# Minibinder substitutions against a bacterial four-helix bundle protein

The target was a bacterial four-helix bundle protein.

Target sequence: MLKNYKELKVWQKAYQLCIAIYKVTKHFPNEERYGLTSQIRRSAVSVPSNIAEGYGRKTTQEYMHSLYIAYGSHCELETQIMLSKDLGYIKAEDFNDLQGWIAEVERMLKALITSLQKKHLNP

Its binding site lay across a helical surface, with His65, Tyr68 and Ile69 at one end and Leu36 and Leu83 at the other. Between them were Gly72, Cys75, Thr79 and the acidic Glu76 and Glu78.

Starting design, an 88-residue minibinder: SKSRKLKERIIKIAFRVLSRVYNIASDNPEMQREMMDRTFRRVRRFIRRFSKKLSREDSRKLFRIFRRLKRGFYKGDFEKVIKKLRKS

This is the structural model for those sequences.
């Protein structure tokens, strides 16, 4: 029996990804401090935050709404990381690791949204 | 050129992001519209930030492609427009 959002695997993976993002972006150029670095970190934090918020909602529709927001933030995070690699801010090995974790969280969010969508349509 | 390569990379990423958001909510038109509205704003802001690294010509072409995608979505033609733009 799940006791709270901390037991959701998607939340756990999103949280771990957020920590990895902070570690990688720590080495970004100083001129990005208030630009790309700040934006990436905001996107990374938004993912587990919205998963947790949605889990606490009363209805399936409210839960799904928060998860859609998390999914959008996750897509933005992927975009920012791809461009950061293209700009030379991230080593290929670190990028490959992040891309794998990004893909995993994306798949988990999709699966959860799809499951709730089926539950909503077929009570 | 460096500008053209960056423009093409931004286009690829924008297509990927917009397509993913479009597809995840395809069974819920009201949610799809809300999420696509958010995503278009985010992509536009991101493009604008990197436009300084593009030539004037590449920046203009990038925003033209972005506007075509946006109009395509609101006209119900998103899939057709993105398919056509990927071929060019």
């Amino acid at each position: 029996m799940l006791k709270n959002y901390k037991e959701l695997k998607v939340w756990q993976k999103a949280y771990q990804l957020c920590i990895a993002i902070y570690k990688v972006t720590k080495h970004f150029p100083n001129e990005e401090r208030y630009g790309l670095t700040s934006q990436i970190r905001r996107s990374a934090v938004s993912v587990p935050s919205n998963i947790a918020e949605g889990y606490g909602r009363k209805t399936t529709q409210e839960y799904m709404h928060s998860l859609y927001i998390a999914y959008g933030s996750h897509c933005e995070l992927e975009t920012q990381i791809m461009l950061s690699k293209d700009l030379g801010y991230i080593k290929a090995e670190d990028f490959n690791d992040l891309q794998g974790w990004i893909a995993e969280v994306e798949r988990m969010l999709k699966a959860l949204i799809t499951s709730l969508q089926k539950k909503h349509l077929n009570p | 050129s460096k500008s053209r390569k960056l423009k093409e990379r931004i286009i690829k990423i924008a297509f990927r992001v917009l397509s993913r958001v479009y597809n995840i909510a395809s069974d819920n038109p009201e949610m799809q519209r809300e999420m696509m509205d958010r995503t278009f704003r985010r992509v536009r802001r991101f493009i604008r930030r990197f436009s300084k690294k593009l030539s004037r010509e590449d920046s203009r072409k990038l925003f033209r492609i972005f506007r075509r995608l946006k109009r395509g979505f609101y006209k119900g033609d998103f899939e057709k427009v993105i398919k056509k733009l990927r071929k060019s």

The binder met this surface with its helices 1 and 2. Each new design was made from the running best and compared with it. All structures and binding outcomes here were computed, and none was measured.

## Design 1: T39R

When introduced into the starting binder, T39R was predicted to improve binding greatly. Thr39, on binder helix 2, had made no consistent contact with the target. Arg39 lay against target Gly72 and formed a salt bridge with Glu76. Glycine leaves room on a helix surface, and the long arginine probably used that room to reach a charge that threonine could not.

Binder Ile24 also gained a backbone hydrogen bond to target Gln117. Binder Arg42 and Arg45 came close to the target's own Arg42, but any repulsion was apparently outweighed. T39R was carried forward.

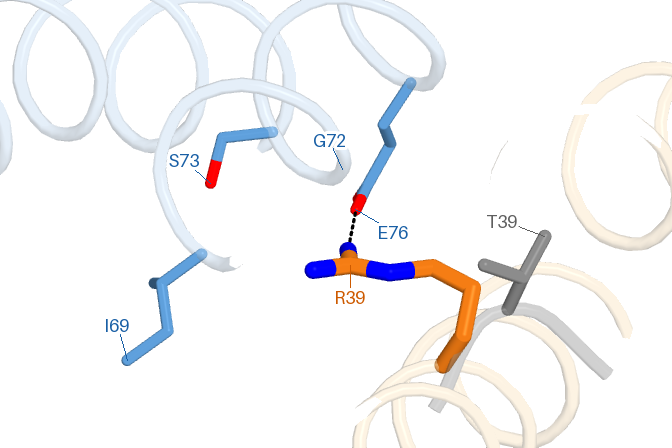
T39R, with the old side chain in gray, the new one in orange, and target Ile69, Gly72, Ser73 and Glu76 in blue. These views use one predicted model apiece and draw its polar contacts as dashes; the discussion ignores those that don't recur across predictions.

## Design 2: R38E and R49K

With R38E and R49K together, predicted binding went sharply downward. On binder helix 2, Arg38 had grazed target Ile69, whereas Glu38 found no stable partner. Lys49 rested on target Gly35 as Arg49 had. Nearby, binder Met35 lost its packing against target His65 and Ile69. A carboxylate may have been a poor neighbour for that isoleucine, although neither substitution was tested alone. Both were dropped.

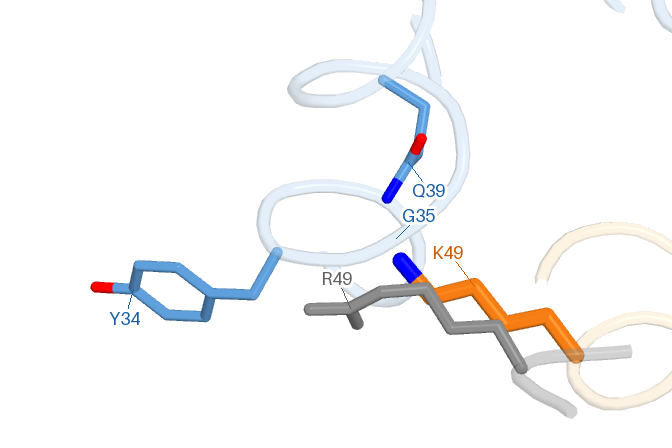
R49K beside target Tyr34, Gly35 and Gln39.

## Design 3: F46L

F46L was a predicted loss for binding. Phe46, on binder helix 2, had covered target Gln80 and Leu83, while leucine reached only Leu83. Binder Val17 also lost contact with target Thr79, and binder Met35 with target His65. Leucine is hydrophobic too, but it was probably too small to replace the aromatic ring. Phe46 stayed.

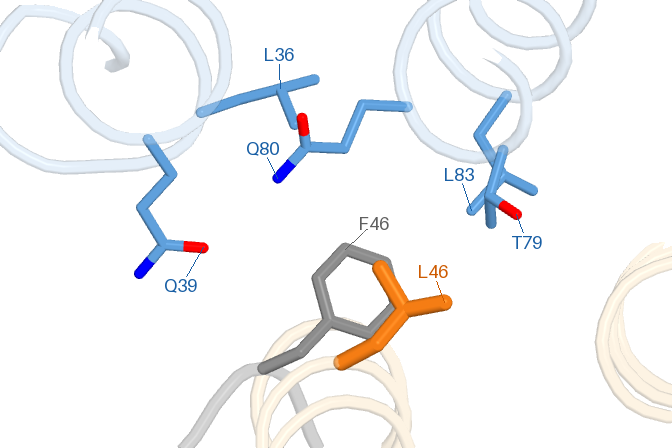
F46L with target Leu36, Gln39, Thr79, Gln80 and Leu83.

## Design 4: I13M

Placed in the running best, I13M improved modelled binding. Ile13, on binder helix 1, had touched target Thr79 and Leu83, and Met13 touched only Thr79 in this model, so the contacts did not explain the gain. Methionine is flexible and lacks isoleucine's branch next to the backbone, which may have eased the fit between the helices. I13M joined T39R in the running best.

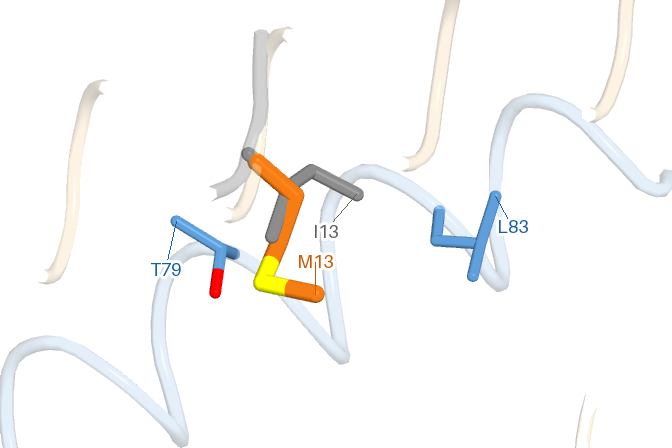
I13M next to target Thr79 and Leu83.

## Design 5: S88Q

For S88Q, predicted binding moved in neither direction. Position 88 lay in a loop at the binder's C-terminus, where neither serine nor glutamine kept any contact with the target. Binder Arg39 gained packing against target Glu76, with no evident benefit. The substitution was not kept.

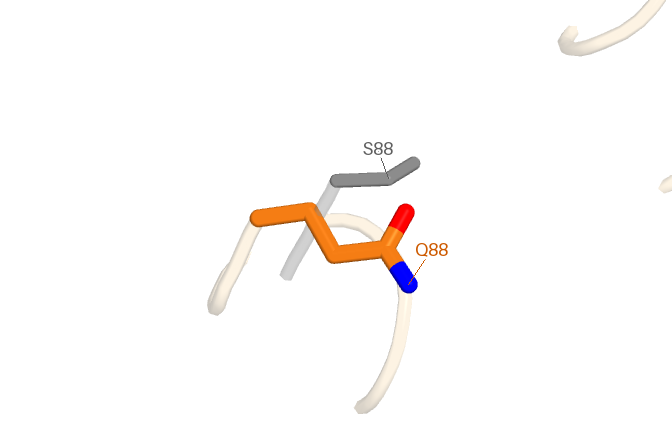
S88Q, with no target residue near enough to be drawn.

## Design 6: R20K

R20K was computed to be roughly binding-neutral. Arg20, on binder helix 1, had formed salt bridges with target Glu78 and Glu106 and packed against Cys75 and Glu106. Lysine kept both bridges and lay against target Tyr71 and Cys75. Either long, positively charged side chain seemed able to serve this acidic pair. The running best retained Arg20.

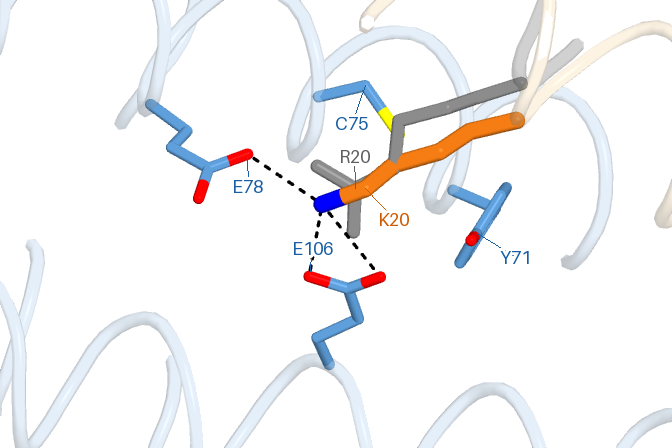
R20K among target Tyr71, Cys75, Glu78 and Glu106.

## Design 7: R38I and R49Q

Introduced together, R38I and R49Q were predicted to improve binding. Binder Ile38 packed against target Ile69, as Arg38 had in the running best. Binder Gln49 stayed on target Gly35 but gave up arginine's packing with Gln39 and its hydrogen bond to the Tyr34 backbone. Binder Arg42 gained a hydrogen bond to target Gln39.

A nonpolar partner plausibly suited target Ile69, which would also fit the poor result of the design containing Glu38. The credit could not be divided between the substitutions, however, and both were carried forward.

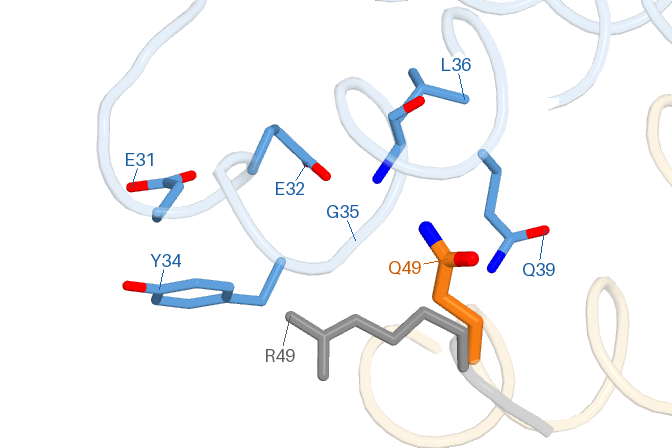
R49Q with target Glu31, Glu32, Tyr34, Gly35, Leu36 and Gln39.

## Design 8: M13L and A25Y

The pairing of M13L and A25Y sent computed binding steeply downward. On binder helix 1, Met13 had by now been modelled against both Thr79 and Leu83 of the target, and Leu13 kept these contacts and added Met82. Binder Tyr25 packed against target Tyr68, as alanine had, and hydrogen-bonded to its backbone.

Against these additions, binder Ile24 lost its packing with target Tyr68 and Ile113, and binder Val17 with target Glu76. This suggested that helix 1 sat less well, though this design alone could not show which substitution was responsible. Neither was kept.

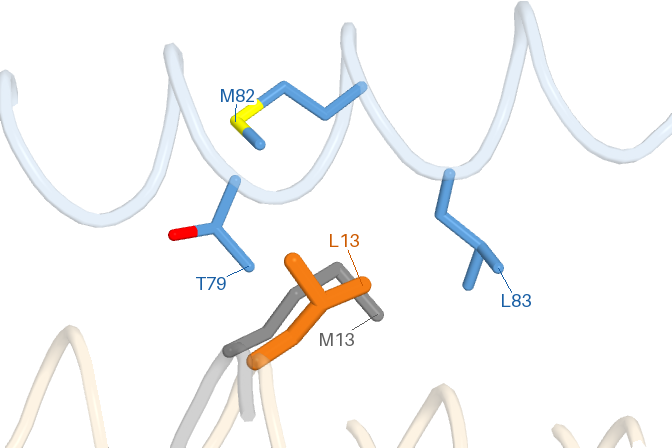
M13L beside target Thr79, Met82 and Leu83.

## Design 9: A25Y

A25Y alone was a large predicted loss for binding. Binder Tyr25 again added a hydrogen bond to the backbone of target Tyr68. Binder Val17 came away from target Glu76, and binder Ile24 lost its backbone hydrogen bond to target Gln117. The tyrosine was therefore enough to cause a drop like that of design 8. Alanine probably allowed a close approach that the bulky ring obstructed, at a cost the new bond could not repay. Ala25 stayed.

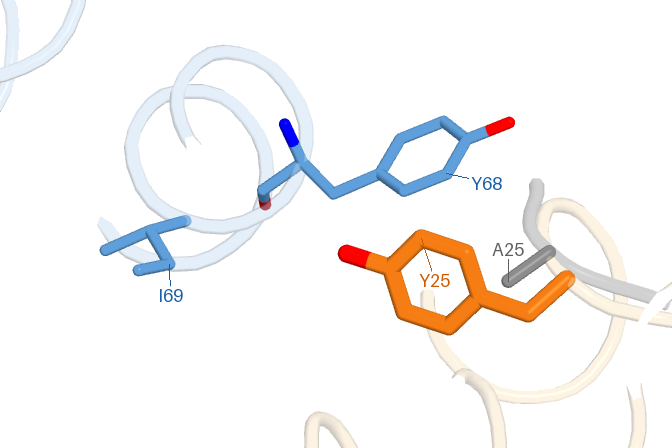
A25Y next to target Tyr68 and Ile69.

## Design 10: E34D

When made in the running best, E34D was predicted to impair binding severely. Glu34, on binder helix 2, had both packed against target His65 and hydrogen-bonded to it, whereas Asp34 only brushed it. The hydrogen bond from binder Arg42 to target Gln39 also disappeared. Aspartate has the same charge but is one methylene shorter, so reach seemed to be what mattered. Glu34 was retained.

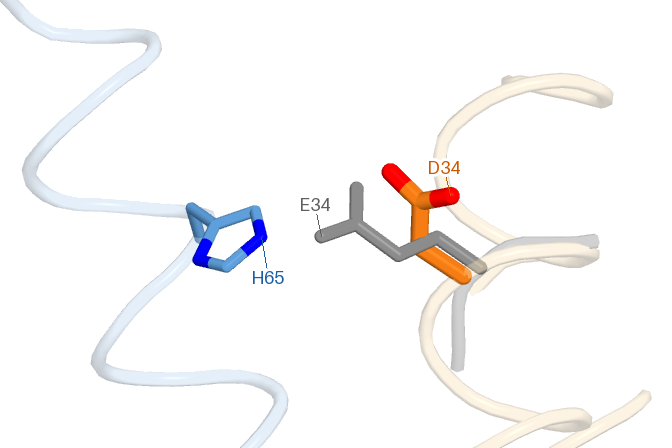
E34D with target His65.

## Design 11: R20K

R20K, now in a binder carrying Ile38 and Gln49, left predicted binding about level. Lysine reproduced arginine's packing against target Tyr71 and Cys75 and its salt bridges with Glu78 and Glu106. Binder Val17 lost contact with target Glu76 at no clear cost, suggesting that this contact alone did not explain the A25Y results. The running best was unchanged.

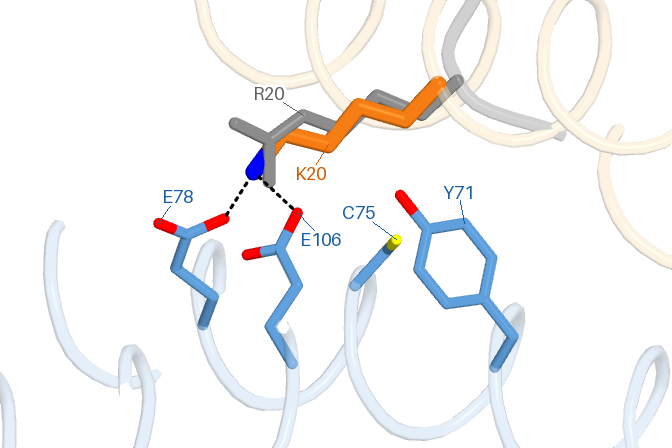
R20K facing target Tyr71, Cys75, Glu78 and Glu106.

## Design 12: R20K and M35H

R20K with M35H was essentially binding-neutral in the predictions. Binder Lys20 again kept arginine's partners. On binder helix 2, His35 preserved methionine's packing against target His65, Tyr68 and Ile69 and added a hydrogen bond to His65. That bond may only have offset the cost of taking a polar ring out of water. Neither substitution was adopted.

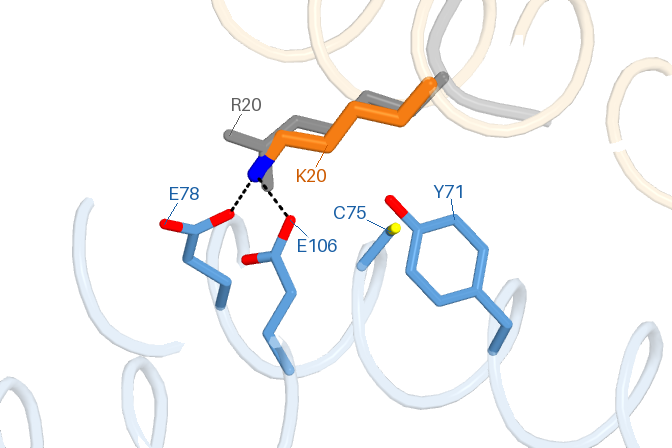
R20K shown with target Tyr71, Cys75, Glu78 and Glu106.

## Design 13: R16K

Introduced into binder helix 1, R16K had little effect on modelled binding. Lysine kept arginine's salt bridge with target Glu78 and added packing against Thr79. Target Gln39 exchanged its hydrogen bond with binder Arg42 for one with binder Gln49, and binder Met13 lost contact with target Leu83. With the charge pair intact, these small shifts apparently balanced. Arg16 stayed.

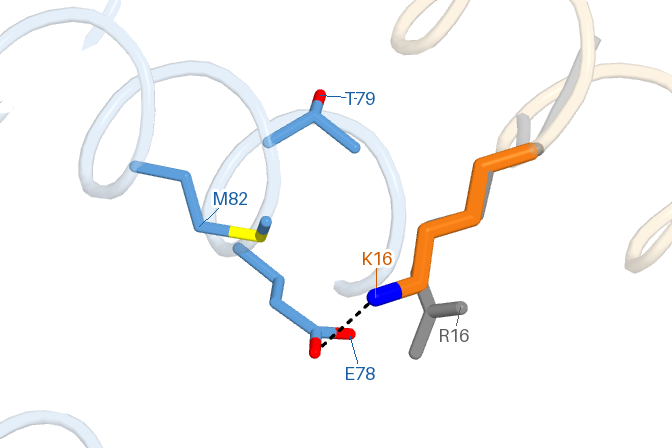
R16K near target Glu78, Thr79 and Met82.

## Design 14: R45N and F46W

With R45N and F46W, predicted binding showed no clear movement. On binder helix 2, Asn45 made no lasting target contact, removing a positive charge from the vicinity of target Arg42. Trp46 traded phenylalanine's packing against target Gln80 and Leu83 for a hydrogen bond to Glu76. Reduced repulsion and the new bond may have compensated for the lost packing, but the effects were not separated. The pair was not kept.

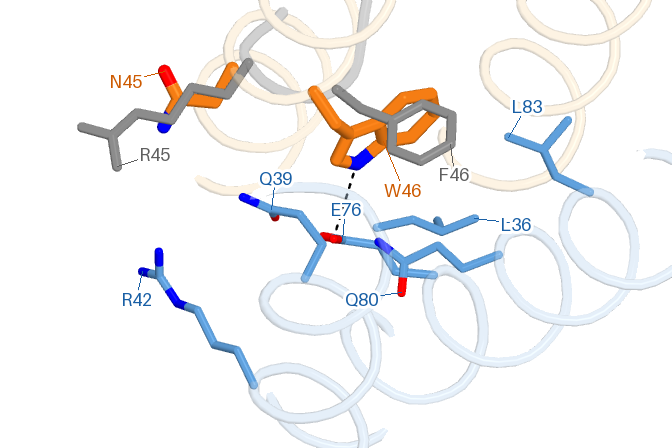
F46W and R45N with target Leu36, Gln39, Arg42, Glu76, Gln80 and Leu83.

## Design 15: V21S

V21S was a loss for computed binding. At this position on binder helix 1, valine and serine alike only skimmed target Gly72. The contact changes appeared on helix 2, where binder Glu34 lost packing against target His65, and binder Met35 against target His65 and Ile69. Valine may have supported the neighbouring helix in a way that small, polar serine could not. Val21 was retained.

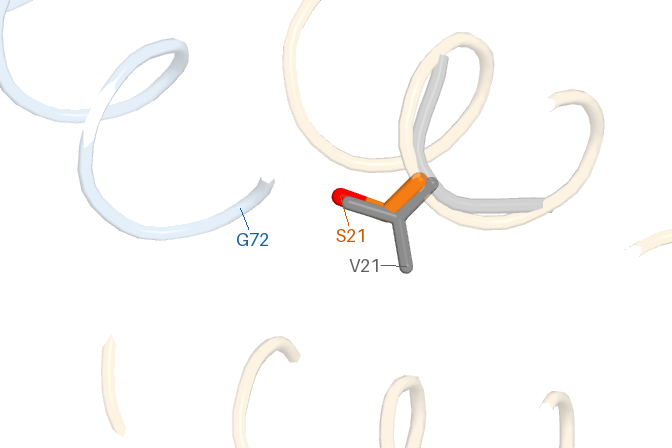
V21S beside target Gly72.

## Design 16: M13L and M31G

When combined in this binder, M13L and M31G were predicted to impair binding. Binder Leu13 again added target Met82 to its contacts. Met31, on binder helix 2, had rested against target His65 and Tyr68, and glycine lost both. Binder Arg9 also lost packing with target Asp86, while binder Arg45 and Phe46 gained it with target Gln39 and Thr79, respectively. Glycine removes the side chain and tends to destabilize helices, making it the likelier cause, though it was not tested alone. Both substitutions were dropped.

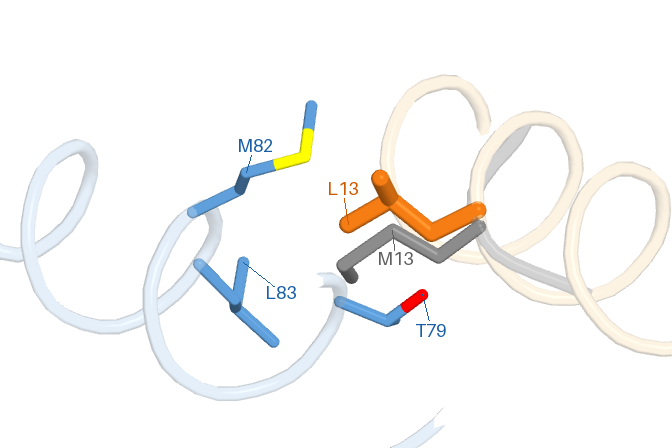
M13L facing target Thr79, Met82 and Leu83.

## Design 17: R16Y

After R16Y, expected binding was neither clearly up nor down. Binder Tyr16 replaced the salt bridge to target Glu78 with a hydrogen bond and packed against Glu78 and Thr79. Binder Arg20 lost its own bridge to target Glu78 but gained a hydrogen bond to Tyr71. Hydrogen bonding and ring packing seemed able to stand in for charge pairing here. Arg16 remained in the running best.

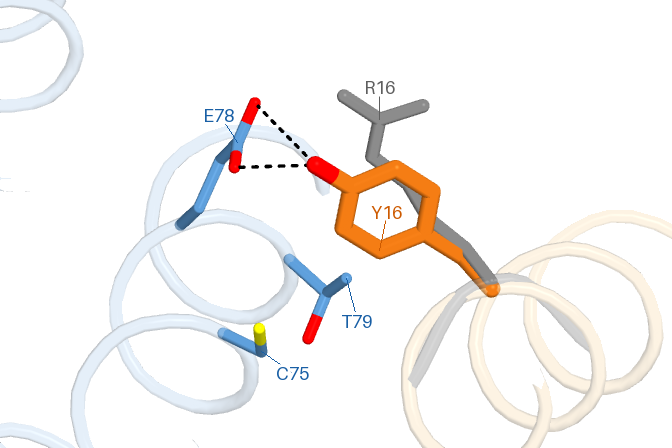
R16Y with target Cys75, Glu78 and Thr79.

## Design 18: D27P

D27P was predicted to be close to binding-neutral. Asp27, in the loop between binder helices 1 and 2, had no regular target partner, and proline made only glancing contact with target Gln117. This peripheral position apparently tolerated both the lost charge and the stiffer backbone. The substitution was not adopted.

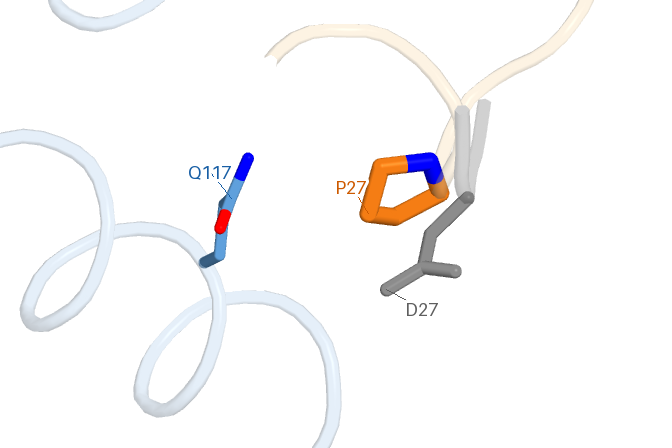
D27P near target Gln117.

## Design 19: M13L

Introduced on its own, M13L had no appreciable effect on predicted binding. Leucine kept methionine's contacts with target Thr79 and Leu83 and added Met82. Binder Phe46 exchanged target Gln80 for Thr79, and binder Val17 lost contact with target Glu76. Leucine thus seemed an adequate alternative, which pointed further to M31G as the source of the loss in design 16. Met13 stayed.

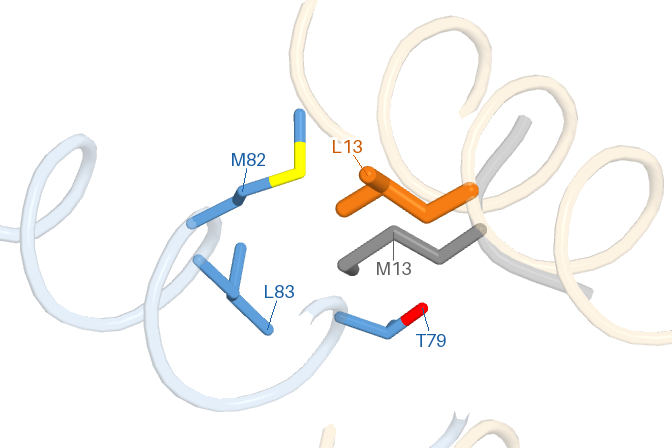
M13L shown with target Thr79, Met82 and Leu83.

## Overall best: I13M, R38I, T39R and R49Q

Design 7 was the best overall. It was predicted to bind far better than the starting design, and its interface was modelled with confidence.

Final sequence: SKSRKLKERIIKMAFRVLSRVYNIASDNPEMQREMMDIRFRRVRRFIRQFSKKLSREDSRKLFRIFRRLKRGFYKGDFEKVIKKLRKS

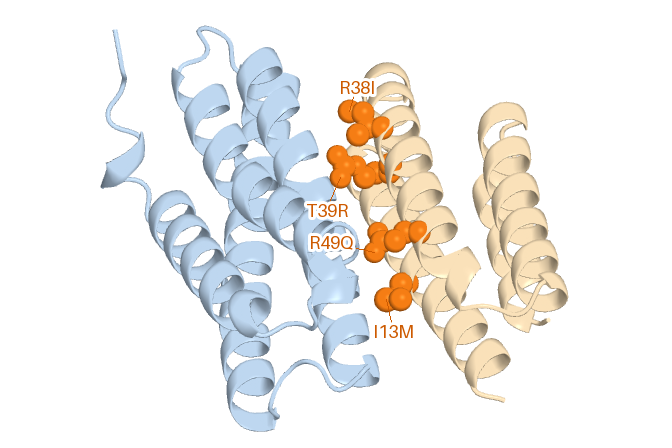
The whole final complex, with the target in pale blue, the binder in pale orange, and the side chains from I13M, R38I, T39R and R49Q as orange spheres.

## What the predictions favored

At the target's acidic centre, the predictions favored long, positive binder side chains: arginine at 39 for target Glu76, and arginine or lysine at 20 for target Glu78 and Glu106. Binder position 16 accepted arginine, lysine or tyrosine, each able to engage target Glu78.

Around target His65, Tyr68 and Ile69, they favored a binder with a small Ala25, a full-length Glu34, nonpolar Val21, Ile24 and Met31, and methionine or histidine at 35. Binder Ile38 was favored jointly with Gln49 at the other end of the site. Near target Thr79 and Leu83, the preference was for methionine or leucine at binder position 13 and an aromatic ring at 46, with tryptophan tested only alongside R45N.

The predictions argued against adding bulk at binder position 25, shortening the acid at 34, or placing serine at 21 or leucine at 46. Glycine at 31 and glutamate at 38 also looked unfavorable, although each appeared only in a paired design. Extra hydrogen bonds did not reliably improve predicted binding, especially when the surrounding packing was lost.